# Side-chain changes in a minibinder for a staphylococcal TetR/AcrR regulator

The target was a TetR/AcrR family transcriptional regulator C-terminal domain-containing protein from Staphylococcus.

Target sequence: MKKKEDLRVIKTKMNIENAFLNLFYQKEIEQISVKEITTAAQIARKTFYLHYLDKYDLLEKIFIRRLEELRGICRNLKVENLNLIIDEWFEFFYQHQKFYISLFVNKHSMGSRHDLIQFLQRMLSEVVSPNVCAQRGMDFNMTLNFLGYGLIGMIDQYLLDGEKGRIAVKKHIMTLLSTYRD

Starting minibinder: VPADGMTDEEWAELFRRFQPNVNAHPMSPADRFRDILDFAAGFGLTDERRALIDDFLREQGIDPDAFEAEYARE

Predicted complex (target, then binder):
Amino acid sequence: MKKKEDLRVIKTKMNIENAFLNLFYQKEIEQISVKEITTAAQIARKTFYLHYLDKYDLLEKIFIRRLEELRGICRNLKVENLNLIIDEWFEFFYQHQKFYISLFVNKHSMGSRHDLIQFLQRMLSEVVSPNVCAQRGMDFNMTLNFLGYGLIGMIDQYLLDGEKGRIAVKKHIMTLLSTYRD
Amino acid sequence: VPADGMTDEEWAELFRRFQPNVNAHPMSPADRFRDILDFAAGFGLTDERRALIDDFLREQGIDPDAFEAEYARE
């Protein structure tokens, strides 16, 4: 267990973040005030600014934490467990779908979207065979780049279709990736 | 000491950290004005704090008198 004071700071940050997320699901970040966040979180504005530089810093910190969750899911990714890891992937995006929908329609999304694509490319390096790429005359890094952009597009498809589209999107991803394995 | 319990030195440091983030985001002038107002309204205004805000507003091309009128409505 962390020290009691560390736990209180974590609880305060989570309270602020939950208050922000409820607003972020309803309107663009430009239209959200710190006053609205602190009123909803029942804290003073001074308390907000002790933890976050501004509302954009708050959003960035939430995104980074979500990316670390996804990194944890993918930590032991290999060909043998890809099917199970992809299920955990869909559960992650299902749990956070409002966040990612709101993030990707926001004009501040380009850096976050790019960071996610780069994470996907690193994940793919564990399940795409360099030997299969070489046999086909394909550059390994270009293949990872292509597939990374393709996967972000599949996440977009899932976010649009919702949970009823999970089976079809998963099947498409698994079929495509199977062509790059030994 | 203002009602917010923050010295002018502590406030100035928060405001200094705030200033680069406002400039780093692609915002309309109206959005910048609202964000600066939103920050300022969270604290009491001393003469020193007002002077720092006025200097920043001039850097942003915002008339400090227009800011004062809007702040007074808060």
């Amino acid at each position: 267990m962390k020290k009691k004071e560390d736990l209180r700071v974590i609880k305060t940050k989570m309270n602020i973040e939950n208050a922000f997320l409820n607003l972020f699901y309803q309107k663009e970040i430009e239209q959200i005030s710190v006053k609205e966040i602190t009123t909803a979180a029942q804290i003073a504005r001074k308390t907000f600014y002790l933890h976050y530089l501004d509302k954009y810093d708050l959003l960035e910190k939430i995104f980074i934490r979500r990316l670390e969750e996804l990194r944890g899911i993918c930590r032991n990714l290999k060909v043998e467990n890809l099917n199970l890891i992809i299920d955990e992937w869909f559960e992650f995006f299902y749990q956070h779908q409002k966040f990612y929908i709101s993030l990707f329609v926001n004009k501040h999304s380009m850096g976050s979207r790019h960071d996610l694509i780069q994470f996907l490319q690193r994940m793919l390096s564990e399940v795409v065979s360099p030997n299969v790429c070489a046999q086909r005359g394909m550059d390994f890094n270009m293949t990872l780049n292509f597939l990374g952009y393709g996967l972000i597009g599949m996440i977009d498809q899932y976010l649009l279709d919702g949970e009823k589209g999970r089976i079809a999107v998963k099947k498409h991803i698994m079929t495509l990736l199977s062509t790059y394995r030994d | 000491v203002p009602a917010d319990g923050m010295t002018d030195e502590e406030w100035a440091e928060l405001f200094r950290r705030f200033q680069p983030n406002v400039n780093a985001h692609p915002m309309s002038p109206a959005d910048r004005f609202r964000d600066i107002l939103d920050f300022a309204a969270g604290f009491g205004l001393t003469d020193e704090r007002r002077a720092l805000i006025d200097d920043f507003l001039r850097e942003q091309g915002i008339d400090p008198d227009a800011f004062e009128a809007e702040y007074a409505r808060e």

Every structure and effect described here was computed from a predicted interface, and none was measured.

## Step 1: R17→W

The binder mutation R17→W underperformed the starting design in silico. In helix 1, R17 had rested against the target's L53, but with tryptophan the complex could not be modelled reliably. A flexible arginine may fit beside that leucine more easily than a broad, rigid ring.

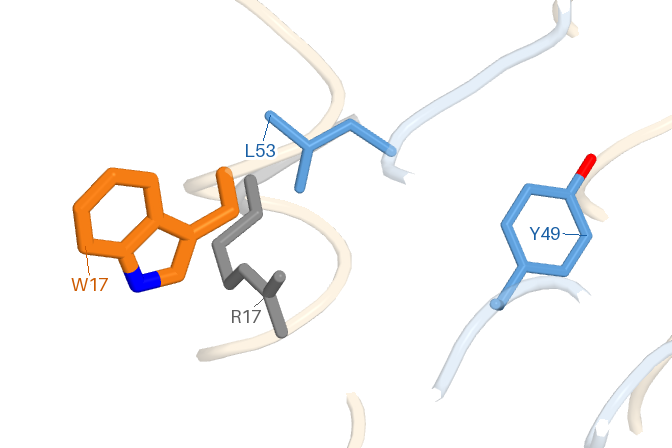
R17→W near the target's Y49 and L53, with the old side chain in gray, the new one in orange and target residues in blue. Throughout, dashed lines are the polar contacts of just the one model drawn; the text counts only contacts that most of the models share.

## Step 2: G42→E

G42→E gave a poorer predicted binder. The glycine, in helix 2, had only grazed the target's R45. Glutamate might have paired with that arginine, yet no dependable binding mode emerged, perhaps because there was too little room for it.

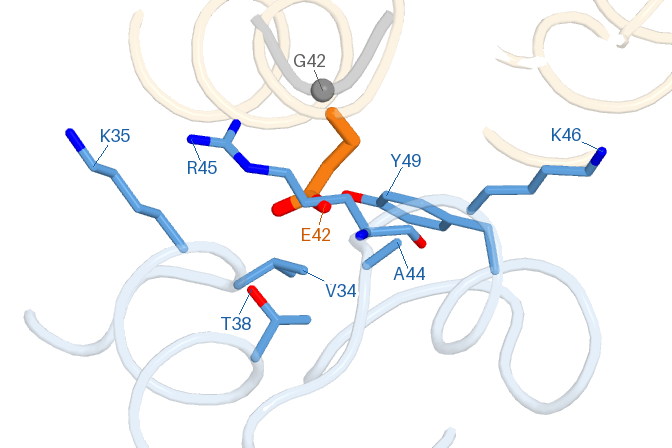
G42→E, superimposed on the earlier pose, near target residues including R45, K46 and Y49.

## Step 3: M6→W, M27→R, D38→W and G42→Y

Together, M6→W, M27→R, D38→W and G42→Y underperformed in silico. The binder's loop residues M6 and M27 had touched the target's K46 and Y56, respectively. D38, in helix 2, had formed a salt bridge with the target's R45 and hydrogen bonds to the backbone of V34 and K35.

The variant's placement was uncertain. Losing that carboxylate and crowding position 42 were plausible causes, but no single mutation could be blamed.

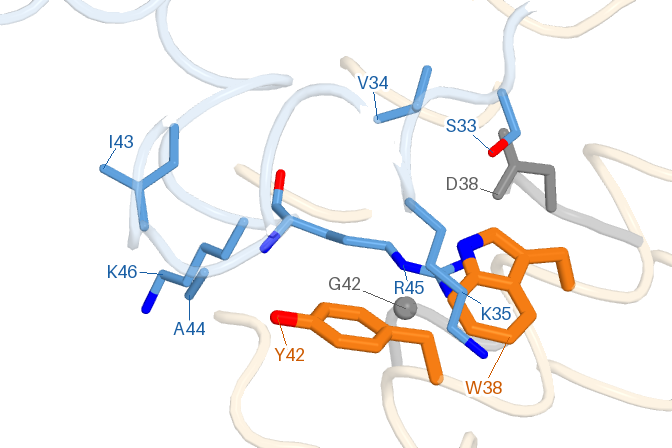
D38→W and G42→Y, overlaid on the earlier pose, near target residues including V34, K35, R45 and K46.

## Step 4: F39→I

With F39→I, predicted binding was poorer. The phenylalanine in helix 2 had lain against the target's Y49, whereas the isoleucine variant found no convincing position on the target. Hydrophobicity alone was evidently insufficient, and the ring's reach and flat face probably mattered.

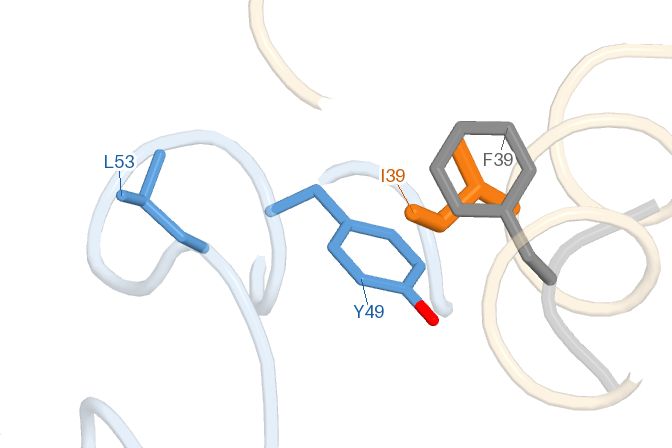
F39→I beside the target's Y49 and L53.

## Step 5: S28→D

S28→D outperformed the starting design in silico and became the incumbent. Neither side chain at this loop position made lasting contact with the target, although the binder's N21 gained a hydrogen bond to the target's D54. The benefit may have come indirectly, through the shape of the loop.

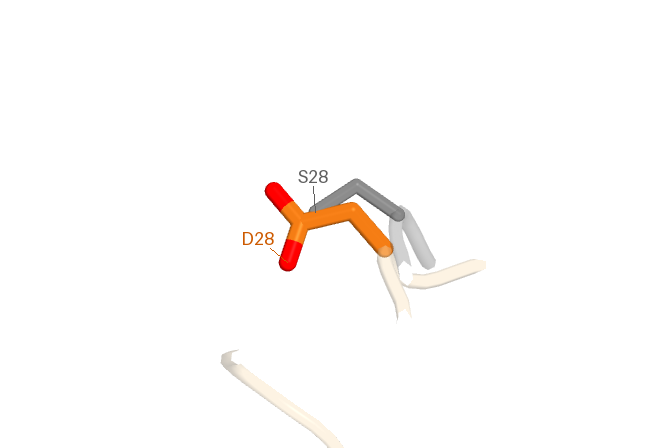
S28→D, with no target residue near enough to be drawn.

## Step 6: R34→T

R34→T left predicted binding essentially unchanged, and the incumbent stayed. The arginine in helix 2 had brushed the target's E30 and S33, while threonine brushed only S33. Such marginal contacts apparently contributed little.

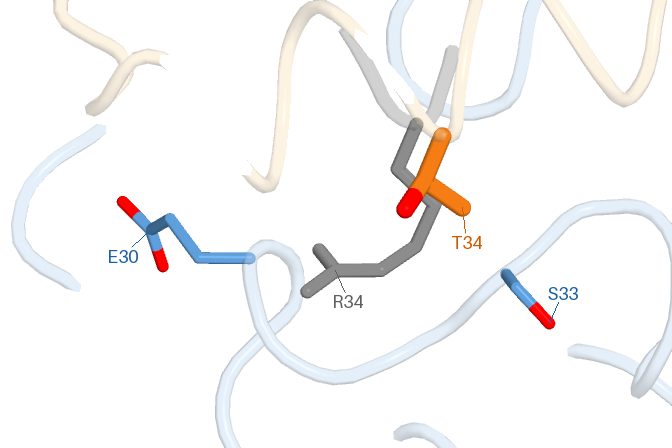
R34→T near the target's E30 and S33.

## Step 7: N21→H

N21→H performed on a par with the incumbent in silico and was not kept. Like asparagine, histidine at this helix 1 position sat against the target's L53 and D54 and formed a hydrogen bond with D54. Both can donate such a bond from nitrogen, which may explain the even exchange.

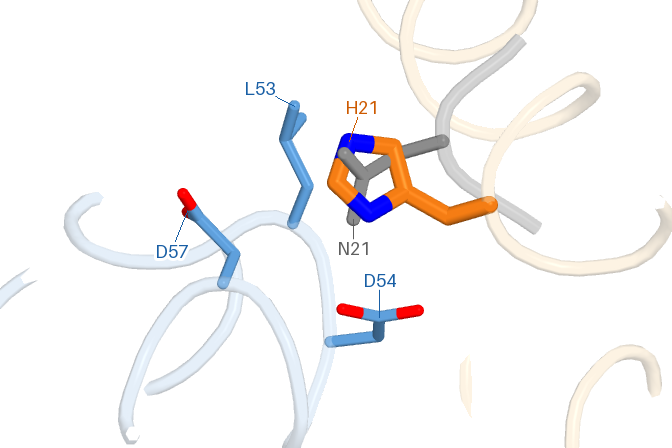
N21→H near the target's L53, D54 and D57.

## Step 8: M27→P

A poorer predicted binder resulted from M27→P. Proline lost the methionine's contact with the target's Y56, and the salt bridge between the binder's D35 and the target's K55 also disappeared. By restricting the backbone, proline may have disturbed both the loop and the helix following it.

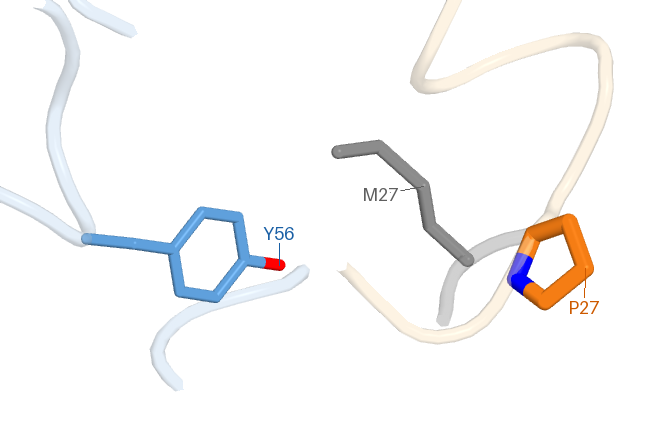
M27→P beside the target's Y56.

## Step 9: L14→E

L14→E underperformed the incumbent by a wide margin in silico. The leucine in helix 1 had leaned on the target's Y49, and with glutamate no trustworthy complex was obtained. A charge was probably costly in this nonpolar setting, either at the interface or within the binder's own fold.

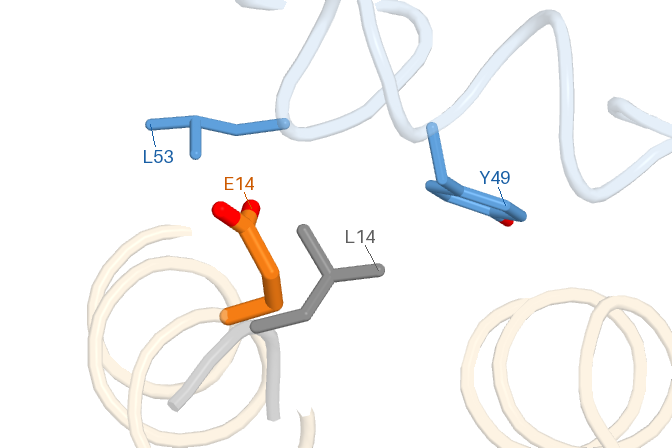
L14→E near the target's Y49 and L53.

## Step 10: P26→K

P26→K made the design a poorer predicted binder. The loop proline had nestled against the target's H108, but lysine kept no consistent contact. The compact ring likely supplied both a contact surface and a backbone restraint that a mobile lysine could not.

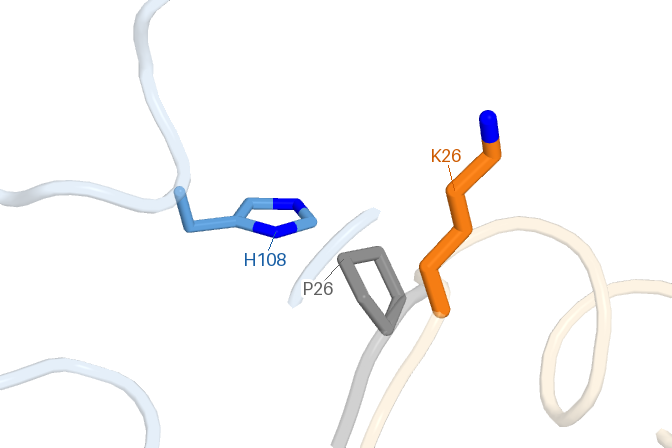
P26→K near the target's H108.

## Step 11: N21→S

N21→S was a better predicted binder and became the incumbent. Serine kept the hydrogen bond to the target's D54 while giving up asparagine's close packing with L53 and D54. The binder's M27 also lost touch with the target's Y56.

Asparagine, histidine and serine all made the bond to D54, and the smallest fared best. A short donor may therefore let the surfaces settle more comfortably, although the lost contacts did not themselves explain a gain.

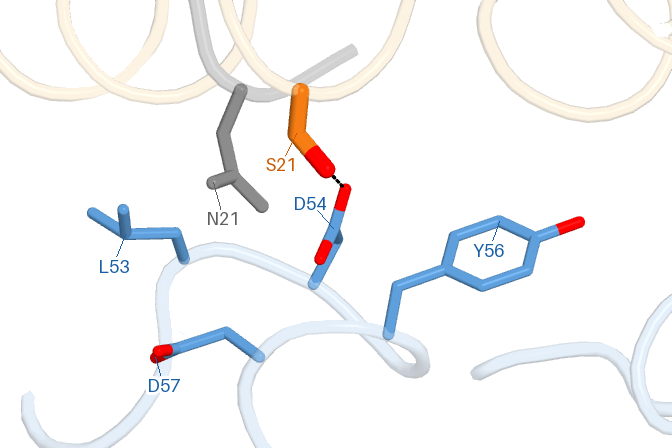
N21→S near the target's L53, D54, Y56 and D57.

## Step 12: G42→V

Predicted binding was much poorer with G42→V. Where glycine had skimmed the target's R45, valine left the complex without a reliable arrangement. As with glutamate, crowding was a likely cause, and valine's branching puts its bulk right beside the backbone.

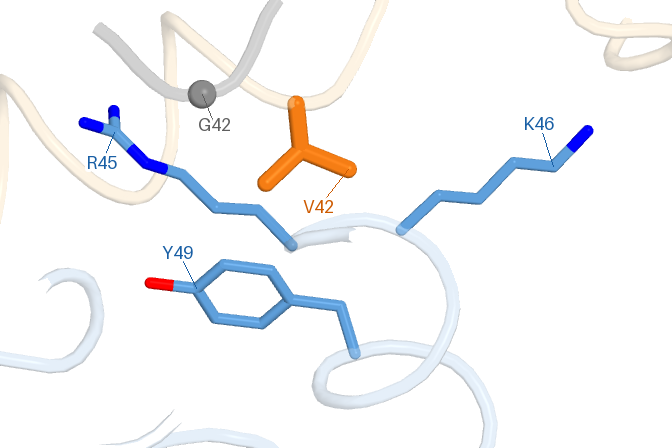
G42→V facing the target's R45, K46 and Y49.

## Step 13: G42→A

G42→A outperformed the incumbent in silico and replaced it. Unlike glycine, alanine fitted against both R45 and Y49 of the target. The binder's D38 shifted from the target's S33 toward K35 and R45, while its R34 closed on S33. Farther away, the binder's M6 and L14 lost their contacts with the target's K46 and Y49.

The space at position 42 seemed to hold a methyl group but little more. Alanine's preference for helices may also have helped.

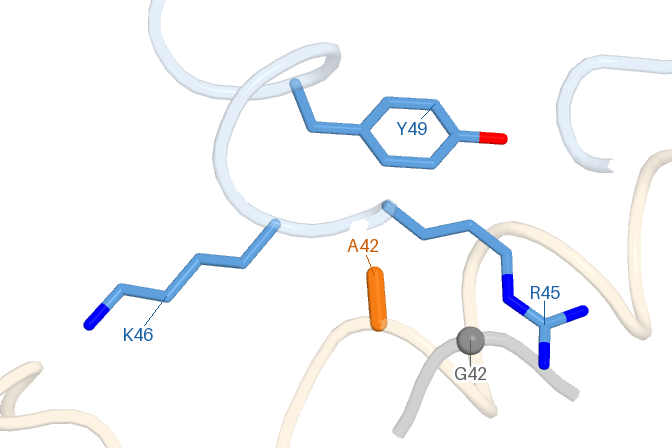
G42→A facing the target's R45, K46 and Y49.

## Step 14: A41→G

In silico, A41→G underperformed the incumbent. Both residues at this helix 2 position made only glancing contact with the target's R45, but the surroundings changed. The binder's D38 lost its packing with the target's K35 and R45, and the terminal E74 lost a salt bridge to K35.

The binder's R34 gained a hydrogen bond to the backbone of the target's E30, but also approached the positively charged K55. Glycine may have loosened the helix enough to allow these shifts.

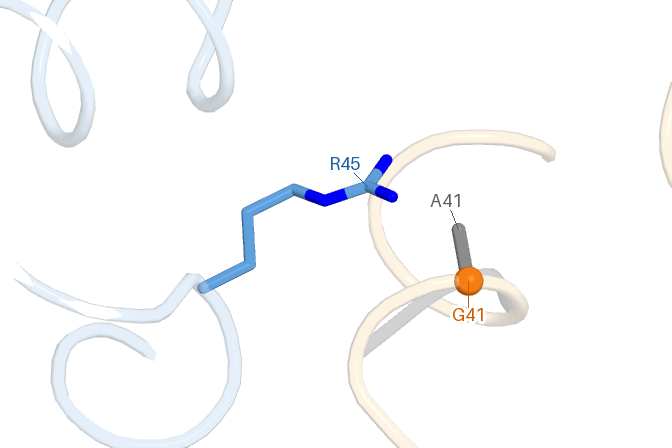
A41→G near the target's R45.

## Step 15: P20→G, F33→L, A41→G and Y71→L

The combination of P20→G, F33→L, A41→G and Y71→L gave a better predicted binder and was carried forward whole. Positions 20, 33 and 71, in helices 1, 2 and 4, had no persistent target contact before or after, and position 41 still only grazed the target's R45. The shifts of step 14 recurred, now with an added hydrogen bond from the backbone of the binder's D38 to R45.

Because A41→G alone had been unfavorable, the gain presumably depended on one or more of its companions, perhaps through the binder's internal packing. The contacts did not reveal which.

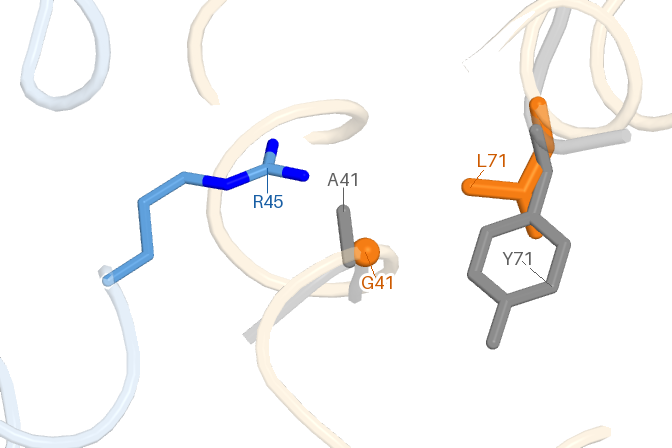
A41→G and Y71→L, shown with the target's R45.

## Step 16: L37→Y

L37→Y made no appreciable difference in silico, so leucine remained. Both side chains in helix 2 just reached the target's R45, and the aromatic ring added no new interaction.

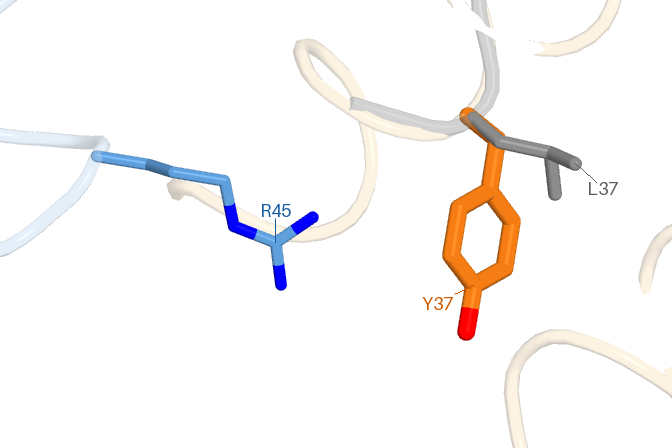
L37→Y near the target's R45.

## Step 17: D31→E, D38→Y, A42→T and E74→A

D31→E, D38→Y, A42→T and E74→A together produced a far poorer predicted binder, despite several new contacts. In helix 2, E31 reached the target's E30 more fully than aspartate had and formed a salt bridge with K55. Y38 spread over the target's V34, K35, T38, R45 and Y49 and formed a hydrogen bond with T38. T42 added the target's K46 to alanine's contacts.

However, the salt bridges from the binder's D38 and E74 to the target's R45 vanished, as did D38's hydrogen bonds. The binder's D35 lost the target's K55, its R34 lost the bond to E30, and its R17 neared the like-charged K61. Broader contact apparently could not replace well-matched polar interactions, and threonine may have crowded position 42. The individual effects could not be separated.

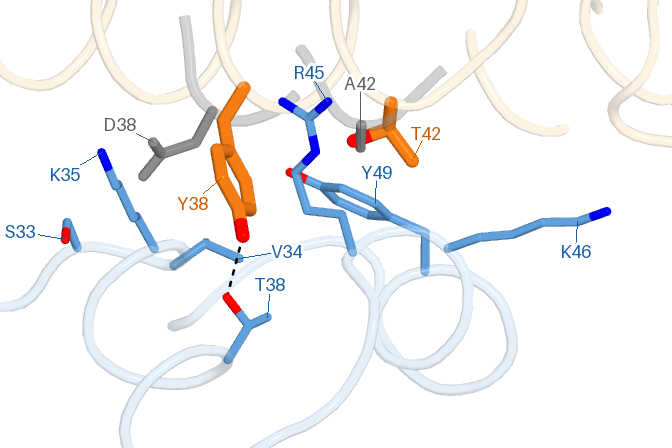
D38→Y and A42→T among target residues including V34, K35, T38, R45 and Y49.

## Step 18: E68→W

With E68→W, the design roughly matched the incumbent in silico, and glutamate was retained. Neither residue at this helix 4 position engaged the target steadily, consistent with the neutral result.

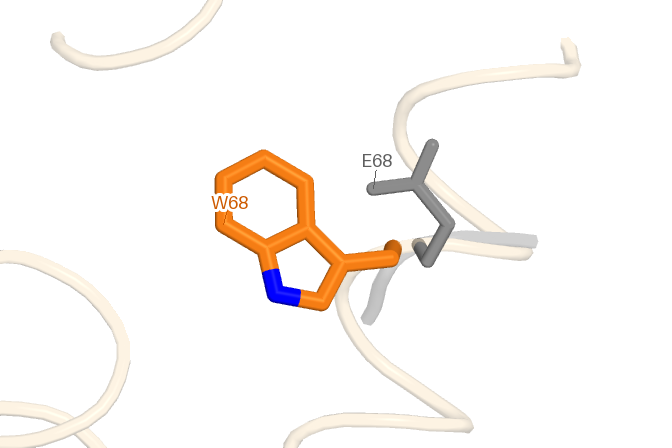
E68→W, with no target residue within drawing range.

## The resulting design

The best design was that of step 15, carrying P20→G, N21→S, S28→D, F33→L, A41→G, G42→A and Y71→L. It was a far better predicted binder than the start, and its interface was modelled with confidence.

Final minibinder: VPADGMTDEEWAELFRRFQGSVNAHPMDPADRLRDILDFAGAFGLTDERRALIDDFLREQGIDPDAFEAELARE

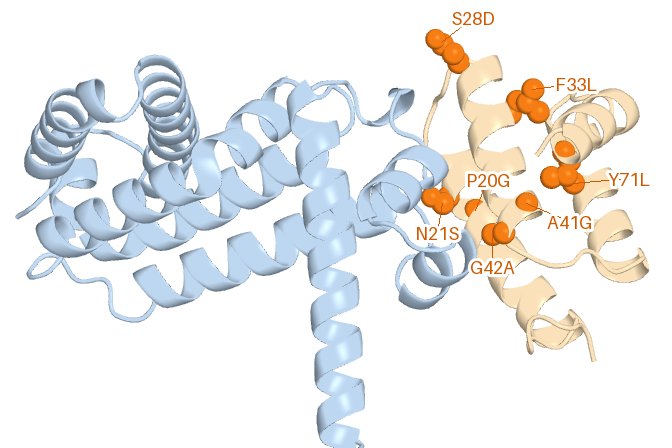
The final complex, with the target in pale blue, the binder in pale orange and side chains that differ from the start as orange spheres.

## What the predictions favor

The predictions favor a binder that covers the target's Y49 with closely fitted nonpolar groups: an aromatic F39 and a small A42, with the untested F43 alongside. They also favor acidic partners for the target's basic residues. The binder's D38 and E74 paired with R45, and its D35 with K55, while D38 also bonded to the target backbone at V34 and K35. These acids were never changed singly, so their individual importance remains an inference.

Elsewhere, the preferred binder residues were R17 against the target's L53, a short hydrogen-bond donor at position 21 for D54, and P26 beside H108. Positions 34, 37 and 68 tolerated the replacements tried, while D28 and the combined mutations of step 15 helped with little direct contact.

The predictions argue against anything larger than alanine at binder position 42, isoleucine at 39, glutamate at 14, tryptophan at 17, lysine at 26, proline at 27, and glycine at 41 on its own. Above all, they favor close fit and paired charges over added bulk.